# Refining an antibody against a LysR family regulator

The target was a LysR family transcriptional regulator from Bacteroidota, possibly just one domain of it. Its site spanned helices, strands and a short loop, mixing lysines, arginines and glutamates with hydrophobic side chains.

Target sequence: MFDFRLKVFDTVAKRLNFTKAANELNITQPAVTKHIKEIELNFNIKLFERNGTKIKLTKAGEILLKYTEEILVMSQMC

Starting antibody Fv: VH: QVQLQQSGSELVRPGASVKLSCKASGYTFTDYYMHWVKQRPGQGLEWIGTIDPGLDIAYYDEKFKNKATLTVDTSSSTAFMQLSSLTSEDSAVYFCTRMSGPSQESLDIDYWGQGTLVTVSA VL: QAVVTQESALTTSPGETVTLTCRSSTGAITTSDNVNWVQEKPDHFFTGLIGDINNRFPGVPARFSGSLIGHKAALTITGAQTEDESVYFCALITLTNSVFGGGTKLTVL

Modelled complex:
């Protein structure tokens, strides 16, 4: 799990905004959505809830965010 | 309307612990994050950490990870910060401030508590 | 970790327009960043002014505006008043990390 999809999740979660994350990562918003969906399918979890333009982290999403920086630092060390 | 009422000043000895409180009113406590910020005299502001009161999940700046513990009591709409192993470097004014989210579109800090002075003295 | 830099002090006069700036050590501040501006009045009285770069909070006078100028965030006071003499902090906000600038002392003479 030391890949770009985790970086995408981290960026979306810290901004609580898919469009801001896409701009930060210099990729399209549909690509951001696709990467998040791949994580969710792979682990059979929901990381975000959407209601119109509004997004919120789920409990699983906040837990993953808490540990994401440690995971990303470890991947950079390899 | 929105108010963050912080506990009174503390005079404590080195090595002790202190627990500061921040009572929220005028809004739904679990709809917003709570930030904690440190200000020493003549110095800027340092972010300590942020807590989601609805999930009881806290995020900390690395410098405060072994210093501060953030908790909440949702039944009283009160956020707490415990500072442990106090030293003179912990003498400061500590603020709680409300951050929009998790139910909001942006992550903004709008309302501030009045601050709690902590003085660590031998 | 980002370092956020502000002018240490600025002086203006009543009725003048003054612009305070906010720069990040990690690069240009863009619309992807969440910049807040906070006013500190005497006795540690903090009030939020601007959220998300340019969104004025309710009750904040219209003379305060936020923007991006080049690679920096900016707080502009159009027609400064004597009561605007304060310390102004900018902050880069994320859910898991917020970084405050050193603050700008604004003097209105």
């Amino acid at each position: 799990m030391f890949d770009f999809r985790l970086k995408v999740f981290d960026t979306v979660a810290k901004r609580l905004n898919f469009t801001k994350a896409a701009n930060e990562l210099n990729i399209t918003q549909p690509a951001v959505t696709k990467h998040i969906k791949e994580i969710e399918l792979n682990f059979n979890i929901k990381l975000f809830e959407r209601n119109g333009t509004k997004i919120k982290l789920t409990k699983a999403g906040e837990i993953l965010l808490k540990y994401t920086e440690e995971i990303l630092v470890m991947s950079q060390m390899c | 309307q929105v108010q963050l009422q912080q506990s009174g000043s503390e005079l404590v000895r080195p090595g002790a612990s202190v627990k500061l409180s921040c009572k929220a009113s005028g809004y739904t406590f679990t709809d917003y994050y709570m930030h904690w910020v440190k200000q020493r005299p003549g110095q800027g502001l340092e972010w300590i950490g942020t807590i989601d009161p609805g999930l009881d999940i806290a995020y900390y700046d690395e410098k405060f990870k072994n210093k501060a513990t953030l908790t909440v009591d949702t039944s009283s709409s009160t956020a707490f910060m415990q500072l442990s192993s106090l030293t003179s470097e912990d003498s400061a004014v500590y603020f709680c401030t409300r951050m929009s989210g998790p139910s909001q579109e942006s992550l903004d800090i709008d309302y501030w508590g009045q601050g709690t002075l902590v003085t660590v003295s031998a | 970790q980002a370092v956020v830099t502000q002018e240490s002090a600025l002086t203006t006069s009543p009725g003048e327009t003054v612009t305070l700036t906010c720069r990040s050590s990690t690069g240009a501040i863009t619309t992807s960043d969440n910049v807040n501006w906070v006013q500190e009045k005497p006795d540690h009285f903090f009030t939020g002014l601007i959220g998300d770069i340019n969104n004025r909070f309710p009750g904040v006078p219209a003379r305060f505006s936020g923007s991006l100028i080049g690679h920096k965030a900016a707080l502009t006071i159009t027609g400064a008043q004597t009561e605007d003499e304060s310390v102004y902090f900018c902050a880069l906000i994320t859910l898991t990390n917020s970084v405050f600038g050193g603050g700008t002392k604004l003097t209105v003479l």

All structures and binding outcomes here were computed predictions, not assay measurements. Antibody residues are marked HC (heavy chain) or LC (light chain) and numbered sequentially along each chain; unmarked residues belong to the target. Each step was compared with the baseline, the best design up to that point.

## CDR-H2 and the light-chain loops

Step 1 was HC p.Ala58Trp + LC p.Leu95Tyr. The alanine's backbone hydrogen-bonded to Lys66, while the leucine touched Lys14 and Leu65 and shared a backbone hydrogen bond with Lys14. At first look, the pair seemed to hurt predicted binding, and it was dropped. No reliable pose emerged; perhaps one of the rings was too bulky.

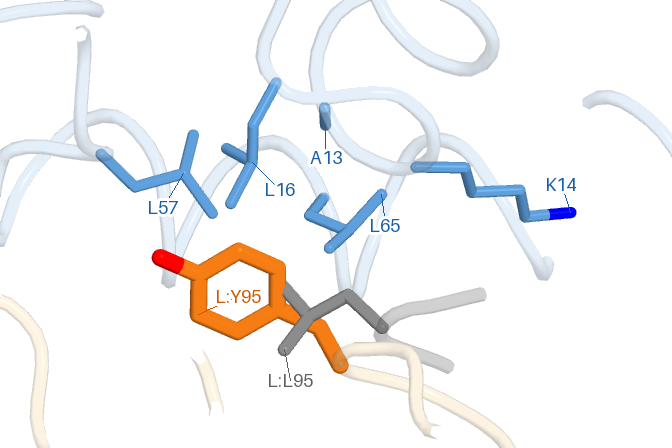
LC p.Leu95Tyr near Lys14 and Leu65, with the old side chain gray, the new one orange and target residues blue. Here and below, any dashes link polar atoms that lie close in one sampled model; the text goes by what most predictions agree on, which may be fewer bonds.

Step 2 was HC p.Gly101Tyr + LC p.Ser32Ile. The glycine had no stable contact; the serine touched Glu24 and hydrogen-bonded to the Lys20 backbone. The computed reading was a probable gain in affinity, making this the baseline. LC Ile32 lay against Lys20, Asn23 and Glu24, its backbone bonding to Arg15, while HC Tyr101 made no lasting contact. Covering the carbon stems of polar side chains may have helped, though neither change was tested alone.

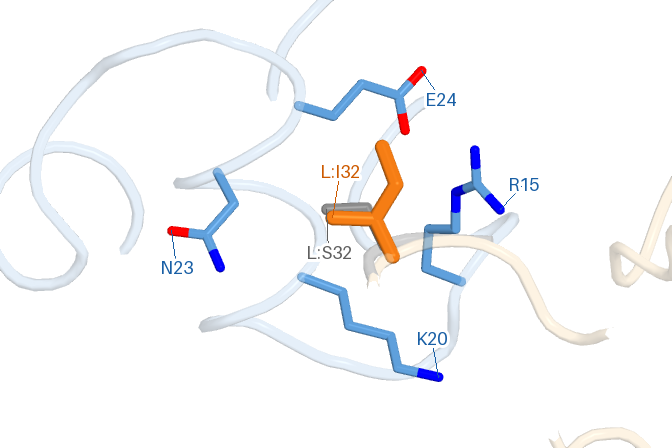
LC p.Ser32Ile with Arg15, Lys20, Asn23 and Glu24.

Step 3, LC p.Ile32Lys + LC p.Leu95Gly, replaced that isoleucine and the leucine against Lys14. Computed against the baseline, the outcome was strongly negative for binding, with no dependable pose. Lysine may have been repelled by Arg15 and Lys20, and glycine offered no side chain to pack.

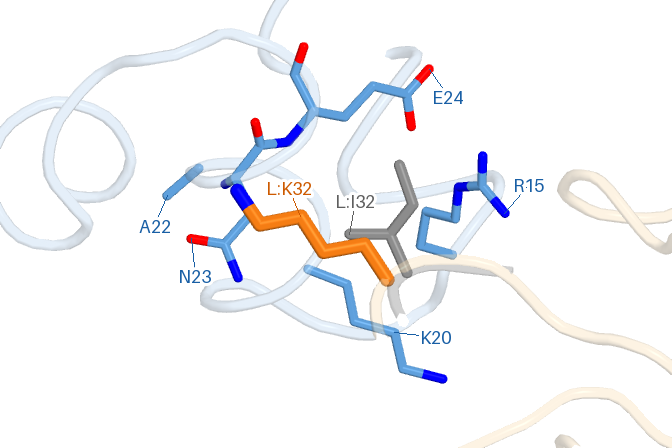
LC p.Ile32Lys near Arg15, Lys20 and Glu24, overlaid on the earlier pose.

Step 4, LC p.Ile32Leu + LC p.Asp33Asn, altered the same isoleucine and an aspartate salt-bridged to Arg15. When these were introduced, predicted binding weakened greatly. The complex could not be placed confidently, leaving the cause open, although leucine's different branching might have fitted poorly.

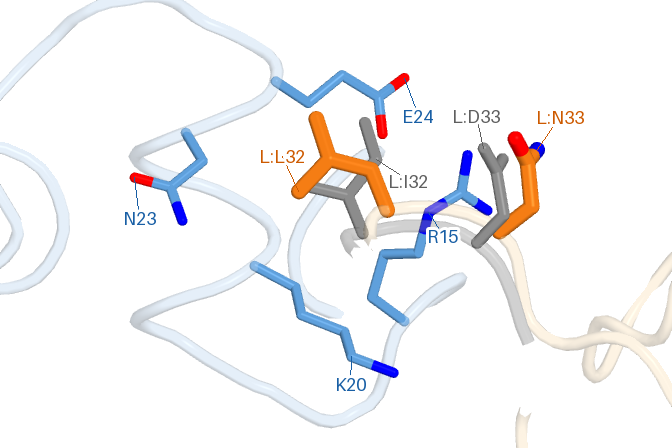
LC p.Ile32Leu + LC p.Asp33Asn with Arg15, Lys20, Asn23 and Glu24.

## The helix carrying Glu62 and Leu65

Step 5 was HC p.Tyr33Ile + HC p.Tyr59Trp. Both tyrosines hydrogen-bonded to Glu62, and HC Tyr59 also rested on Leu65 and Lys66. Relative to the baseline, the result was a poorer predicted binder. HC Ile33 lost touch with the target, while HC Trp59 packed against Glu62, Leu65 and Lys66 without a hydrogen bond. The glutamate probably missed its hydroxyl partners.

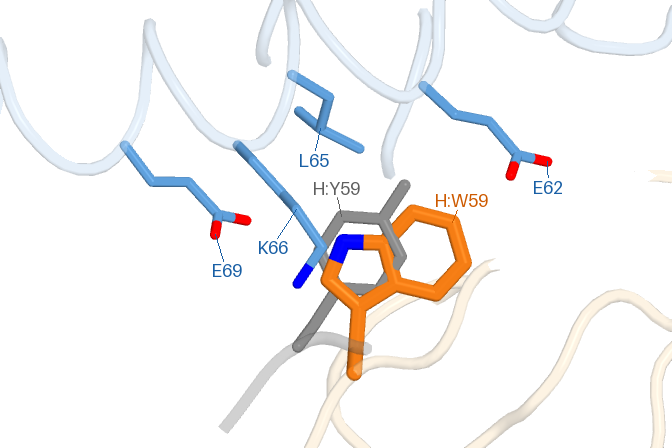
HC p.Tyr59Trp with Glu62, Leu65, Lys66 and Glu69.

Step 6, LC p.Leu95Tyr + LC p.Thr96Asp, changed two neighbors touching Lys14, of which the threonine also reached Leu65. The pair seemed to hurt predicted binding badly and was discarded. Without a credible pose, crowding by the ring and a charge beside hydrophobic Leu65 were only possible explanations.

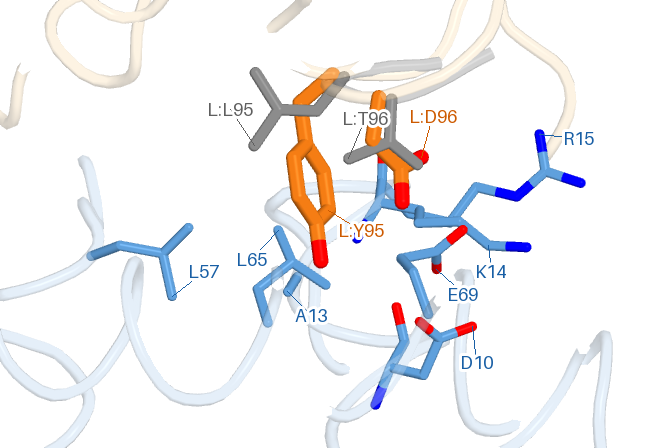
LC p.Leu95Tyr + LC p.Thr96Asp near Lys14 and Leu65, overlaid on the earlier pose.

## CDR-H3, CDR-L3 and the surface around Leu16

Step 7, HC p.Met99Phe, changed a CDR-H3 residue with no consistent target contact. The prediction read as a probable gain in affinity, and the change joined the baseline. The phenylalanine made no steady contact either, but HC Tyr101 now reached Leu16, while LC Thr96 left Lys14. The benefit was presumably indirect, perhaps through the loop's shape.

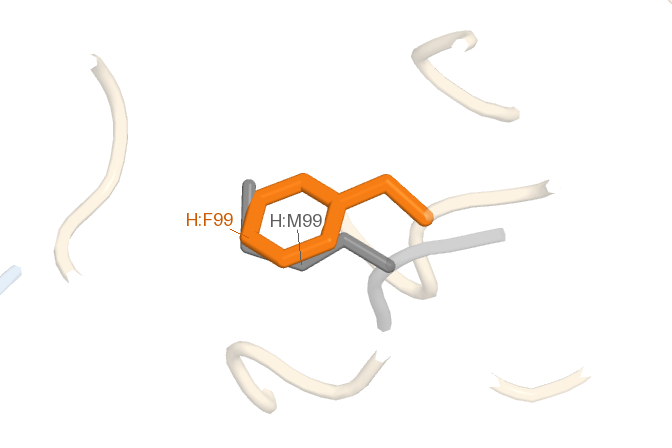
HC p.Met99Phe, with no target residue close enough to draw.

Step 8 was LC p.Ile32Val + LC p.Leu95Arg. The isoleucine then touched Arg15, Asn23 and Glu24, and the leucine Ala13, Lys14 and Leu16. Against the baseline, the computed outcome was negative for binding. Valine packed less extensively. Arginine kept the Lys14 backbone bond and formed a salt bridge with Glu62, but the pose shifted, and HC Tyr33, HC Asp52 and HC Leu55 lost contacts with that glutamate. The new bridge apparently did not repay those losses.

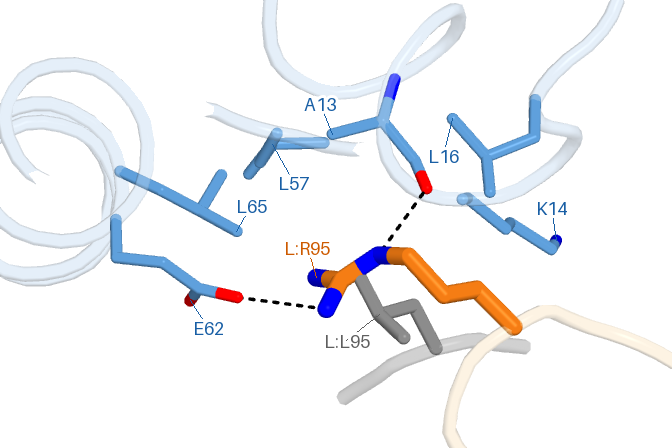
LC p.Leu95Arg with Ala13, Lys14, Leu16, Leu57 and Glu62.

Step 9 was HC p.Leu107Val + LC p.Thr94Val, at residues resting on Leu16 and Lys14, respectively. With both introduced, modelled binding fell sharply and no trustworthy pose remained. Valine may have been too short to cover Leu16, or the threonine's hydroxyl may have mattered.

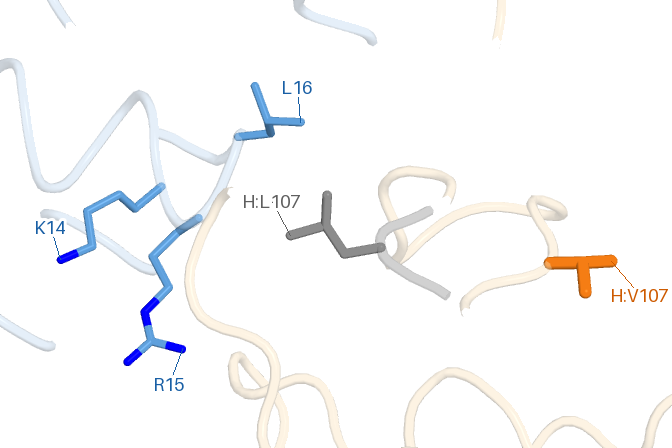
HC p.Leu107Val near Lys14, Arg15 and Leu16, overlaid on the earlier pose.

## Charges around Glu62, Lys54 and Lys66

Step 10 was HC p.Asp52Asn + HC p.Glu105Arg + HC p.Asp110Ala. HC Asp52 sat against the like-charged Glu62, HC Glu105 touched Lys54 and bonded to its backbone, and HC Asp110 had no regular contact. The trio made a far poorer predicted binder than the baseline, with no convincing pose. Arginine beside Lys54 could have been repulsive, but the changes were not separated here.

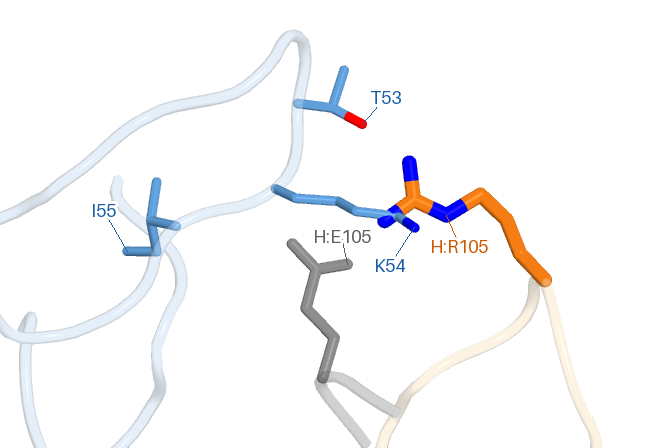
HC p.Glu105Arg near Thr53, Lys54 and Ile55, overlaid on the earlier pose.

Step 11, HC p.Asp52Asn + LC p.Asp33Ser, replaced the aspartates facing Glu62 and bridging to Arg15. This pair seemed to help predicted binding and became the baseline. HC Asn52 hydrogen-bonded to Glu62, plausibly turning repulsion into attraction. LC Ser33 only grazed Arg15, and LC Ile32 lost its backbone bond there. The salt bridge thus looked dispensable, and HC Asn52 an unlikely culprit in step 10.

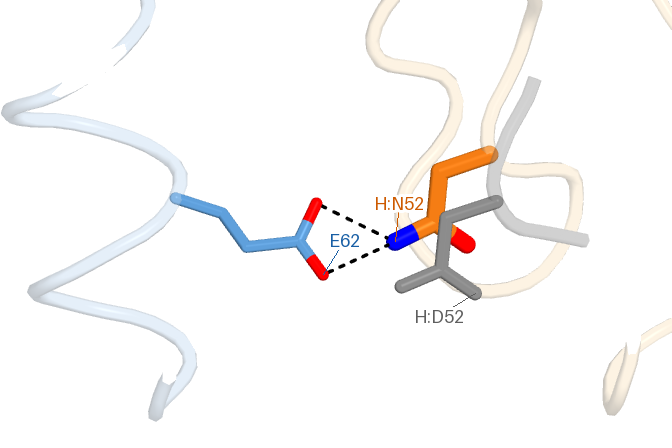
HC p.Asp52Asn with Glu62.

Step 12 was HC p.Ala58Asp + HC p.Glu105Gln. The alanine's backbone bonded to Lys66, and the glutamate lay against Lys54 and Lys56. The computed verdict was a probable gain in affinity, so both were carried forward. HC Asp58 added a salt bridge to Lys66, and HC Gln105 kept both lysine contacts. HC Ile57 also reached Ile63, and the HC Gln104 backbone bonded to Lys54. Any of these additions might have contributed.

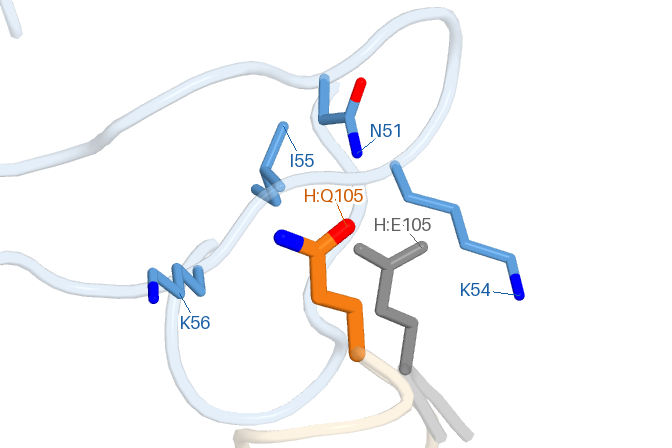
HC p.Glu105Gln with Asn51, Lys54, Ile55 and Lys56.

## The Lys14–Glu24 stretch and the Lys54 strand

Step 13 was LC p.Ile32Asp + LC p.Leu95Ser. The isoleucine covered Arg15, Asn23 and Glu24; the leucine covered Ala13 and Lys14. Compared with the baseline, the computed outcome was strongly negative, and the pose was uncertain. Both changes gave up hydrophobic surface, and the aspartate may have been repelled by Glu24.

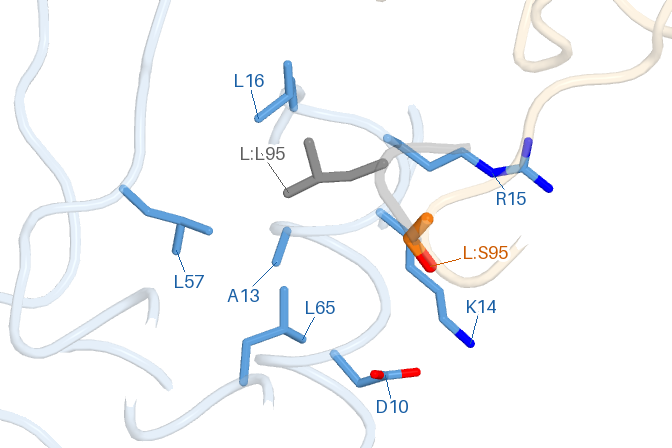
LC p.Leu95Ser near Ala13, Lys14 and Leu16, overlaid on the earlier pose.

Step 14 was HC p.Leu107Val + LC p.Ile93Val + LC p.Leu95Ile. The original residues respectively packed against Leu16, brushed Arg15 and held Ala13 and Lys14. Once these changes were introduced, predicted binding weakened greatly. HC Val107 hardly reached Leu16, LC Val93 lost contact, and LC Ile95 lay on Leu16 and Leu65 without the Lys14 backbone bond. LC Thr31 also lost a bond to Lys20. Small differences in length and branching apparently added up.

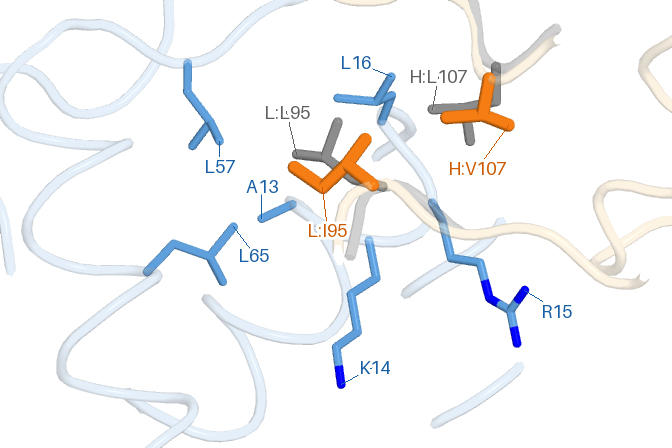
LC p.Leu95Ile + HC p.Leu107Val with Ala13, Lys14, Leu16 and Leu65.

Step 15, LC p.Ile32Lys + LC p.Leu95Ile, again replaced the residues against Arg15 and Lys14. The result was a much poorer predicted binder than the baseline, with no reliable pose. Charge at the first position or altered branching at the second could have been responsible.

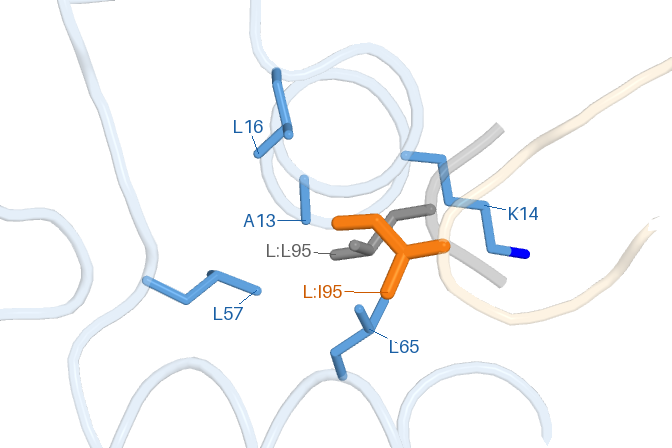
LC p.Leu95Ile with Ala13, Lys14, Leu16 and Leu65.

Step 16 was HC p.Asp58Asn + HC p.Gln105Tyr + LC p.Ser33Thr. The aspartate bridged to Lys66, the glutamine touched Lys54 and Lys56, and the serine skimmed Arg15 and Lys20. The set seemed to help predicted binding and was kept. HC Tyr105 spread across Asn51, Lys54, Ile55 and Lys56, HC Asn58 retained only the backbone bond, and LC Thr33 brushed Arg15. The ring's broad packing may have outweighed losing the salt bridge and the HC Gln104 and LC Thr31 backbone bonds.

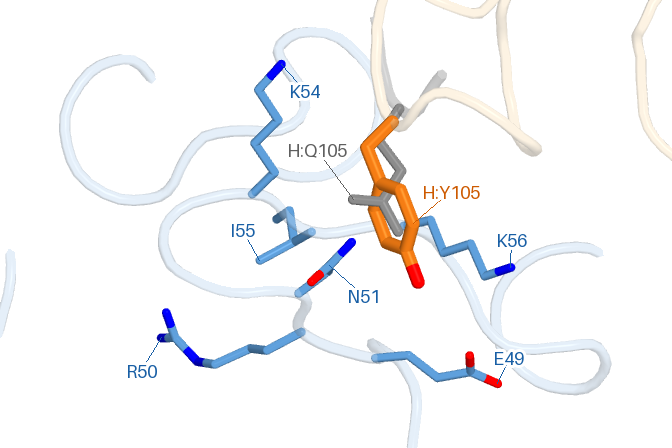
HC p.Gln105Tyr with Asn51, Lys54, Ile55 and Lys56.

## The whole interface

Step 16 gave the best design, predicted to bind far better than the start, with a confidently modelled interface. It differed by HC p.Asp52Asn + HC p.Ala58Asn + HC p.Met99Phe + HC p.Gly101Tyr + HC p.Glu105Tyr + LC p.Ser32Ile + LC p.Asp33Thr.

Final sequence: VH: QVQLQQSGSELVRPGASVKLSCKASGYTFTDYYMHWVKQRPGQGLEWIGTINPGLDINYYDEKFKNKATLTVDTSSSTAFMQLSSLTSEDSAVYFCTRFSYPSQYSLDIDYWGQGTLVTVSA VL: QAVVTQESALTTSPGETVTLTCRSSTGAITTITNVNWVQEKPDHFFTGLIGDINNRFPGVPARFSGSLIGHKAALTITGAQTEDESVYFCALITLTNSVFGGGTKLTVL

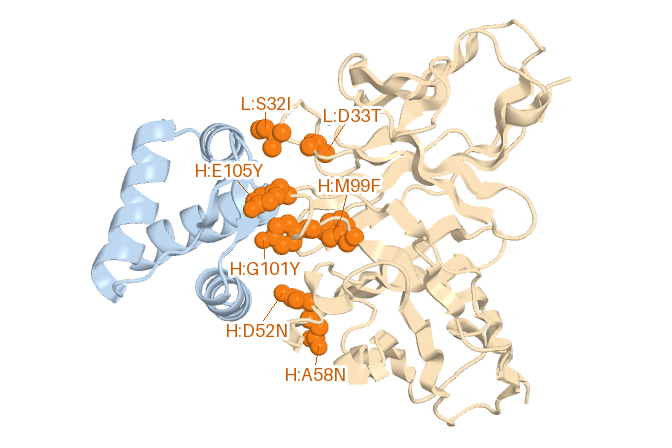
The final complex, with the target pale blue, the binder pale orange and changed side chains as orange spheres.

The predictions favored neutral hydrogen-bond donors at Glu62, namely HC Tyr33 and HC Asn52, with HC Leu55, HC Ile57 and HC Tyr59 packing along that helix. In CDR-H3 they favored aromatics: HC Tyr101 against Leu16 and Lys56, HC Tyr105 along the strand, and HC Phe99 away from the target. Closely fitting aliphatic side chains suited LC Ile32, LC Leu95 and HC Leu107, and LC Asp52 retained its salt bridge to Lys20.

The predictions disfavored shortening or rebranching those three aliphatic residues, putting charge at LC 32 or LC 95, and placing arginine beside Lys54, although each was tried only alongside other changes. Despite this target's many charges, fitted packing and hydrogen bonds appeared more valuable than extra salt bridges.